Nanobody side chains at a site on a 2'-5' RNA ligase

An arginine in a target loop stands out at this site, meeting the binder through both a salt bridge and hydrogen bonds. The target is a 2'-5' RNA ligase from Actinomycetes, and the binder is a nanobody. All structures, and all verdicts on whether a swap helps or harms binding, are computed rather than measured.

Target sequence: MRRHLSIALRGPAAEPLERLRQVWDPRMADVVPAHVTLVYPEETLDESLLLERAESRFGEQPPFRLSLGGVFAMDGGVFVRVLDVDGAWAGLRRLLLAPPMVPVDFPPHVTIAHPRTSAQGARCHAALAGRELAGEFRVKEIQFTETGAGSFSVLRQFCLGSARTVSGGADRLQGRFLQ

Starting binder: EVQLVESGGGLVQPGGSLRLSCAASGFSFELFIMYWVRQAPGKGLEWVATISNNGRYIAYVDSVKGRFTISRDNAKKSLYLQMNSLRAEDTAVYYCARSDGPFGSNPGGDDGFAYRGQGTLVTVSS

Backbone model:
């Protein structure tokens, strides 16, 4: 079982992506919706700490923008570059993956066809080469997901910008703490 | 075709050293996260070390920290494990393993290190 922090791409702007994914990688598309990975399991040495940071940081993060870009191929896979319009994807990664985590260097992207689930990568790339996909997404939530052989579950969903502004909380710092 | 070929195993006394190598071909090695995993006799696979695609980030299982060093040479498409201060409990078949795609493990993937070589045997005994 693999666990990710992931951004699901939703709404009318995602429909062309899902159509392409259904054509070129139906095995993946039938299990996992179009998404941009925020944190891979390989980067997570301490899951409890990751989720604690996510709880704290996602509530403070305003909804932000991601936009689609060019199609590219790599090692039998076909992907769409994602522009981190507001820098929030990178900023959240920096905060979540501070030590002791193990961040990996990769660009934000969406997968059209993955080499593990689709043998159609070369044909997919030939059909899509040179295209710039259009679409902008307002990211309002981030998911903690679990995947296995043919299964996909959302274990937790974090709403962005959900933190309340708390006045006067610090005045209760005596030897008794609120519970 | 994707190939990972481990070498450098052998018989060594406790406290000794070995250097394992892995030759990779058939994929863009420099874009993949690489691992060393091991399997002791009668045991399951144990993760030993991870190195990121550009080599900047490294992690070890606690039992080998300070004794083992993972490294990679992307120009030579090679992965290495320097093993020092070897102990009897390090006896295992060591496998070079790759992530299941560029960048990292994708959702819905197998987490059993399916992309690995045939292994090289390390025996640590008196």
């Amino acid at each position: 079982m693999r666990r990710h922090l992931s951004i699901a791409l939703r709404g009318p702007a995602a429909e062309p992506l899902e159509r392409l994914r259904q054509v070129w990688d139906p095995r993946m598309a039938d299990v996992v919706p179009a998404h941009v990975t925020l944190v891979y399991p390989e980067e997570t040495l301490d899951e409890s700490l990751l989720l604690e940071r996510a709880e704290s940081r996602f509530g403070e993060q305003p909804p932000f923008r991601l936009s689609l870009g060019g199609v590219f191929a790599m090692d039998g896979g076909v992907f769409v570059r994602v522009l981190d319009v507001d820098g929030a994807w990178a900023g959240l990664r920096r905060l979540l993956l501070a030590p002791p985590m193990v961040p990996v260097d990769f660009p934000p992207h969406v997968t059209i066809a993955h080499p593990r689930t689709s043998a159609q990568g070369a044909r997919c790339h030939a059909a899509l080469a040179g295209r710039e996909l259009a679409g902008e997404f307002r990211v309002k939530e981030i998911q903690f997901t679990e995947t296995g052989a043919g299964s996909f579950s959302v274990l937790r969903q974090f709403c962005l910008g959900s933190a309340r502004t708390v006045s006067g909380g610090a005045d209760r710092l005596q030897g008794r703490f609120l519970q | 075709e994707v190939q990972l070929v481990e070498s450098g195993g052998g018989l060594v006394q406790p406290g000794g050293s070995l250097r394992l190598s892995c030759a990779a071909s058939g994929f863009s090695f420099e874009l993949f996260i690489m691992y060393w995993v091991r399997q002791a006799p009668g045991k399951g696979l144990e993760w030993v070390a991870t190195i990121s695609n550009n080599g900047r980030y490294i992690a070890y299982v606690d039992s080998v920290k300070g004794r083992f060093t993972i490294s990679r040479d992307n120009a030579k498409k090679s992965l290495y494990l320097q093993m020092n201060s070897l102990r009897a409990e390090d006896t295992a078949v060591y496998y070079c393993a790759r992530s299941d795609g560029p960048f990292g493990s994708n959702p819905g993937g197998d987490d059993g290190f399916a992309y690995r070589g045939q292994g090289t045997l390390v025996t640590v005994s008196s």

Numbering runs sequentially along each chain, not by an antibody scheme. The binder's CDR3 loop reaches that arginine, Arg116, along with target Arg2, His4 and Glu42. CDR1 lies against target Met74 and Asp75, and CDR2 against target Leu45 and Val102 to Asp105. Each candidate is built on the best design so far, called the reference.

Candidate 1. Relative to the starting reference, S105G is predicted to disfavor complex formation. Binder Ser105, in CDR3, rests against target Arg2 and hydrogen-bonds to target His4 and Glu42. The glycine variant cannot be placed reliably, perhaps because it lacks the hydroxyl that engages Glu42 and loosens the loop. Serine stays.

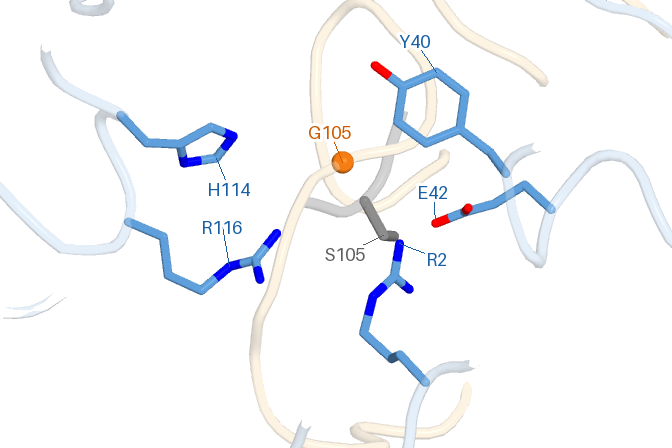
S105G near target Arg2, Glu42 and Arg116, with the old side chain gray, the new one orange and target residues blue. Here and below, any dashes link polar atoms that lie close in one sampled model; a bond that most other predictions lack is treated as absent in the text.

Candidate 2. After L31F+N106R, the binder is expected to bind more loosely. Binder Leu31 in CDR1 touches target Met74, while binder Asn106 in CDR3 meets target His114 and hydrogen-bonds to Arg116. No trustworthy pose emerges. A new positive charge near Arg116 may be repelled, but this pair cannot separate the swaps, and both are dropped.

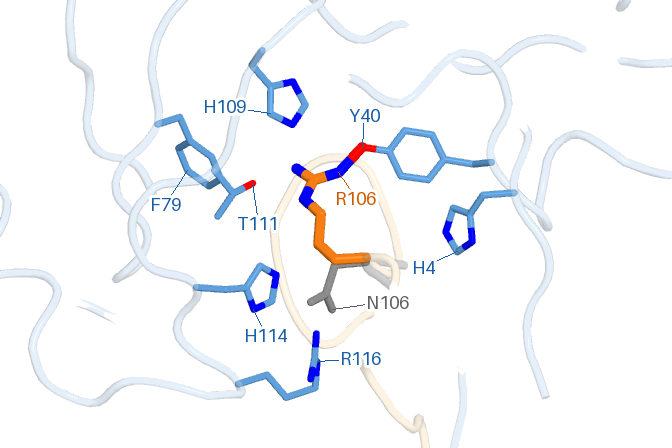
N106R among target His4, His109, His114 and Arg116.

Candidate 3. For D111S, predicted binding is lower. Binder Asp111, in CDR3, hydrogen-bonds to the backbone of target Met1 and lies against Arg2. The serine variant's placement is uncertain, but an acid plausibly suits this positively charged corner better. Aspartate remains.

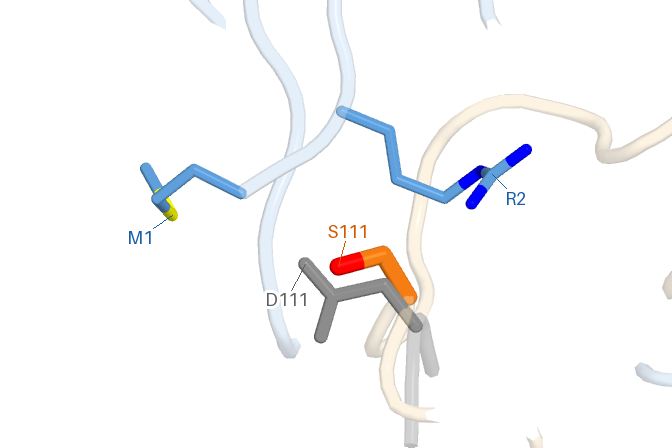
D111S beside target Met1 and Arg2.

Candidate 4. Relative to the reference, G112L seems to favor complex formation in the model. Binder Gly112, in CDR3, has no stable partner, whereas leucine settles against target Arg2. Binder Asn106 and Asp111 also gain backbone hydrogen bonds to that arginine, suggesting that leucine steadies it by covering its hydrocarbon stem. This becomes the reference.

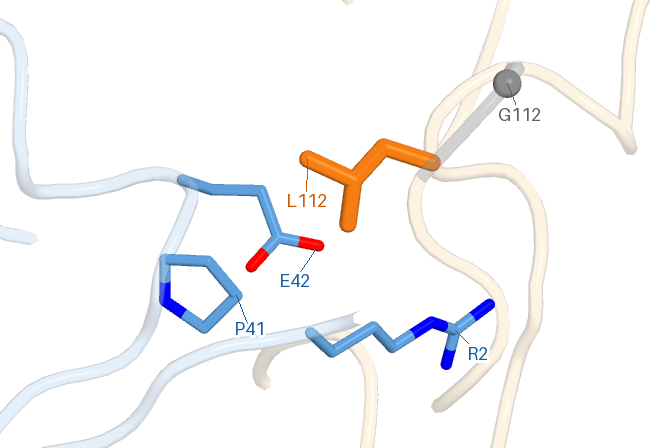
G112L near target Arg2, Pro41 and Glu42, with the old binder laid onto the new pose.

Candidate 5. After P107W, the binder is predicted to bind far more loosely. Binder Pro107, in CDR3, nestles among target His4, Val32, His35 and Thr147, with a backbone hydrogen bond to Arg116. Tryptophan yields no dependable pose. It probably crowds this pocket and sacrifices proline's backbone constraint, and it is not kept.

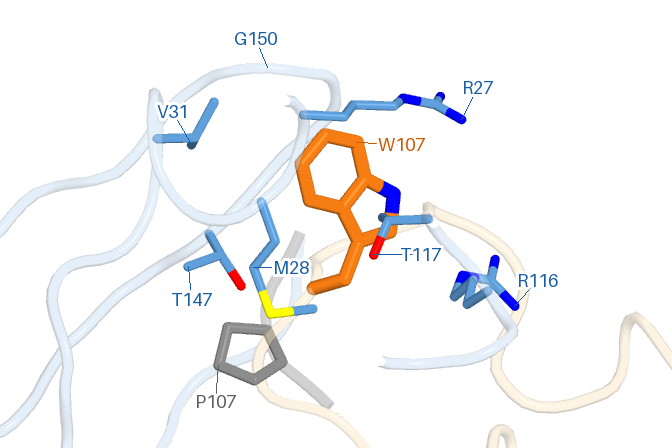
P107W with target Met28, Val31, Arg116 and Thr147.

Candidate 6. For G109R, computed binding is much lower. Binder Gly109, in CDR3, makes a backbone hydrogen bond to target Arg2. The altered complex is too uncertain to read, though repulsion between the arginines or a turn that needs glycine could explain the loss. The reference stands.

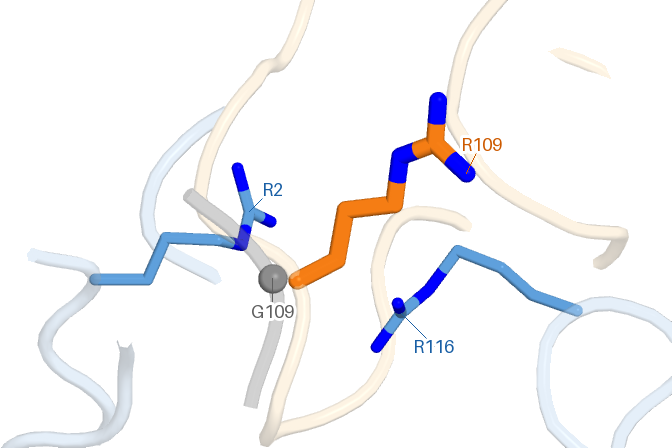
G109R with target Arg2 and Arg116.

Candidate 7. Against the reference, L31F is predicted to favor complex formation. Leucine and phenylalanine at this CDR1 position both contact target Met74, but an aromatic ring may fit the sulfur-bearing side chain better. The swap is carried forward. It also points to N106R as the likely liability in candidate 2, although that design lacks binder Leu112.

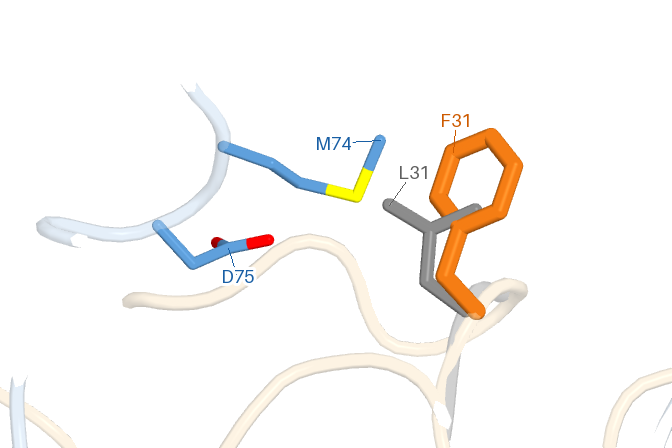
L31F beside target Met74 and Asp75.

Candidate 8. After F32Y, the modelled binder likely binds tighter. Binder Phe32, in CDR1, leans on target Asp75. Tyrosine keeps that contact and adds a hydrogen bond, so the gain probably comes from giving the carboxylate a polar partner. Tyr32 joins the reference.

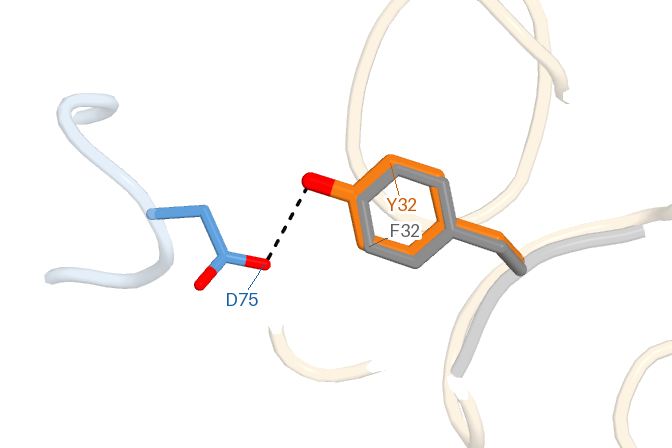
F32Y next to target Asp75.

Candidate 9. For P107R+D110E, predicted binding is far lower. In CDR3, binder Arg107 keeps proline's partners, reaches target Met28 and hydrogen-bonds to target Ser6, His35 and Thr37. Binder Asp110 touches target Gly148 and bonds to the Ala149 backbone, whereas glutamate only grazes the target. Binder Trp47 and Ala59 also lose target Leu45. The extra bonds may not repay burying a charge, but neither swap is tested alone, and both are discarded.

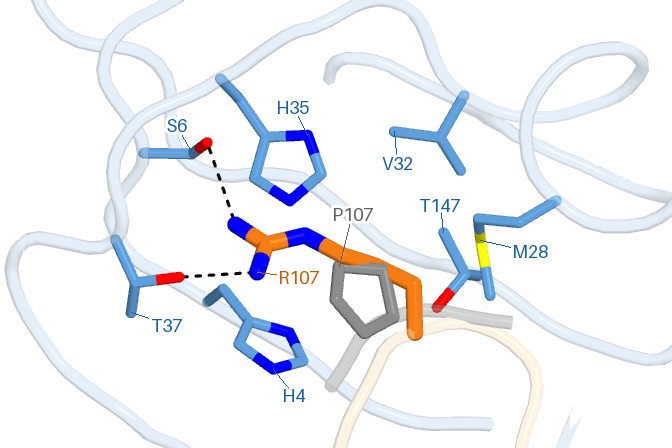
P107R among target His4, Ser6, His35 and Thr37.

Candidate 10. Relative to the reference, G101F+D110S strongly disfavors complex formation in the model. In CDR3, binder Gly101 merely brushes target His114 and Pro115, while phenylalanine reaches target Met74. Serine gives up aspartate's hold on target Ala149. The pose shifts, and despite new contacts elsewhere, binder Tyr32, Asp100 and Pro102 lose their packing against target Asp75, Arg116 and Met74, respectively. Either added bulk or the lost anchor could be responsible, and neither swap is kept.

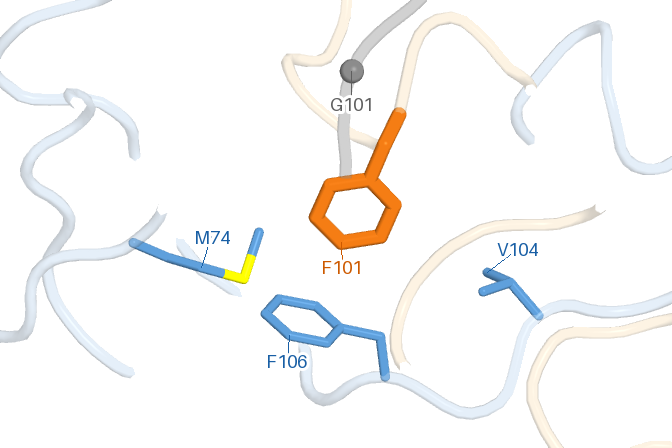
G101F near target Met74, Val104 and Phe106, with the old binder laid onto the new pose.

Candidate 11. After Y57I+Y115Q, the binder is expected to bind more loosely. In CDR2, isoleucine retains tyrosine's contacts with target Val102 and Pro103. In CDR3, glutamine loses a faint contact with target Arg116, and binder framework residue Trp47 parts from target Leu45. A flat ring may cover Pro103 better, though the effects are entangled. The reference is unchanged.

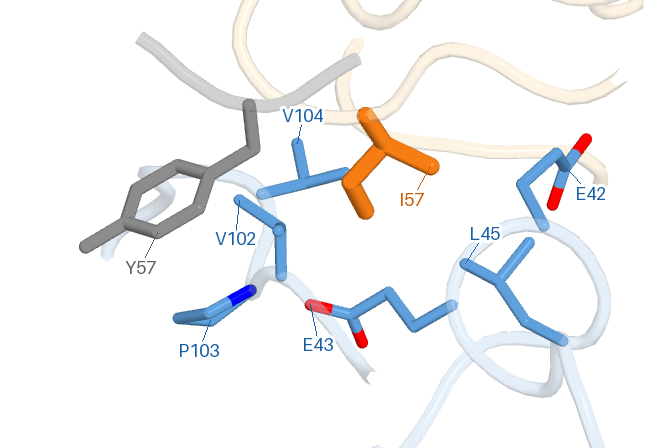
Y57I with target Leu45, Val102 and Pro103.

Candidate 12. For G108D, computed binding is much lower. Binder Gly108, in CDR3, makes backbone hydrogen bonds to target Thr147 and Ala149. Aspartate instead meets target Met28 and Val31 and bonds through its backbone to Arg116, while binder Pro107 trades its bond to Arg116 for one to Thr147. A side chain seems to disturb this close-fitting turn, so glycine stays.

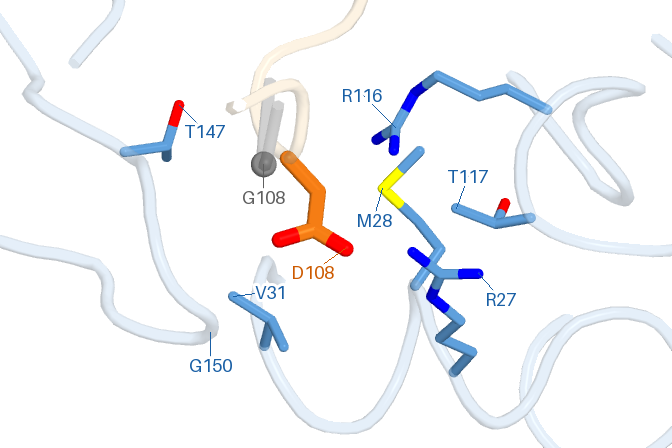
G108D near target Met28, Val31, Arg116 and Thr147.

Candidate 13. Compared with the reference, I58T+Y115S is predicted to favor complex formation. Binder position 58, in CDR2, only skims target Val102 with either residue, and serine in CDR3 drops tyrosine's marginal contact with target Arg116. The contacts do not explain the gain. Both swaps go forward, with neither credited alone.

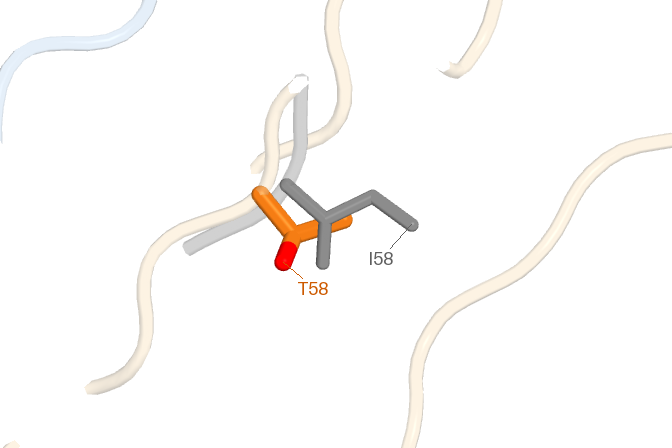
I58T, with no target residue close enough to be drawn.

Candidate 14. After P107G, the modelled binder likely binds far more loosely. Proline fills the space among target His4, Val32, His35 and Thr147, while glycine makes only glancing contacts and loses the backbone bond to target Arg116. Taken with the tryptophan and arginine variants, this suggests that the CDR3 position needs proline's size and rigidity. Proline is retained.

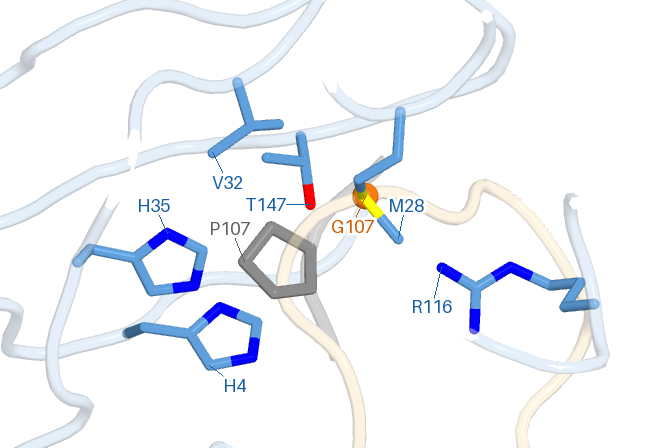
P107G among target His4, Val32, His35 and Thr147.

Candidate 15. For A59V, predicted binding is lower. Binder Ala59, in CDR2, touches target Leu45, and valine reaches target Val102 as well. The added contact does not account for the loss, though a branched side chain may be awkward here. Alanine stays.

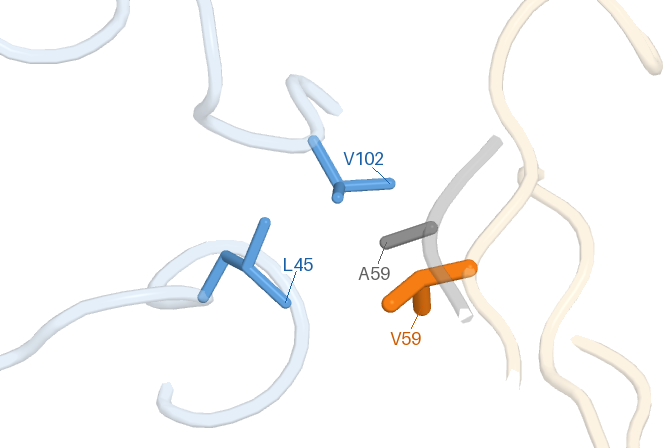
A59V beside target Leu45 and Val102.

The best design overall is candidate 13, which carries L31F+F32Y+I58T+G112L+Y115S. It is predicted to bind far better than the start, and its interface is modelled with confidence.

Final binder: EVQLVESGGGLVQPGGSLRLSCAASGFSFEFYIMYWVRQAPGKGLEWVATISNNGRYTAYVDSVKGRFTISRDNAKKSLYLQMNSLRAEDTAVYYCARSDGPFGSNPGGDDLFASRGQGTLVTVSS

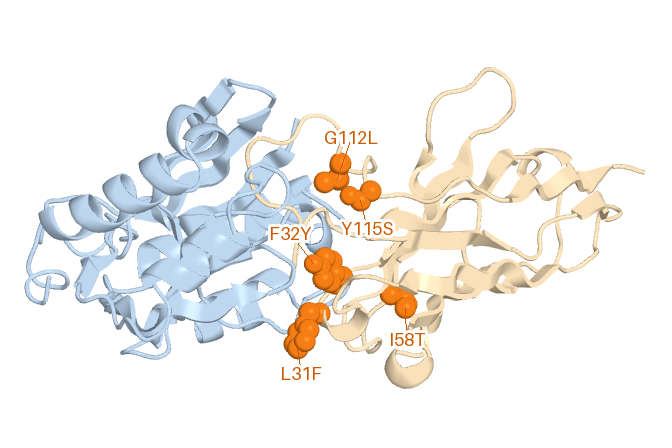
The whole final complex, with the target pale blue, the binder pale orange and side chains that differ from the start as orange spheres.

The predictions favor a binder whose CDR3 keeps its compact fit: proline at 107 in the histidine-lined pocket, glycines at 108 and 109, and a serine hydroxyl at 105 for target Glu42. Around target Arg2, they favor aspartate at binder position 111 and hydrophobic leucine at 112. CDR1 does best with aromatics, Phe31 against target Met74 and Tyr32 bonding to target Asp75, while CDR2 prefers a small Ala59 against target Leu45.

Support for binder Tyr57, Thr58, Gly101, Asn106, Asp110 and Ser115 is less direct, because it comes only from paired swaps. The changes to avoid most, by these predictions, are replacing binder Pro107 and putting bulky or charged side chains on the glycines that follow it, even where the model draws new contacts for them.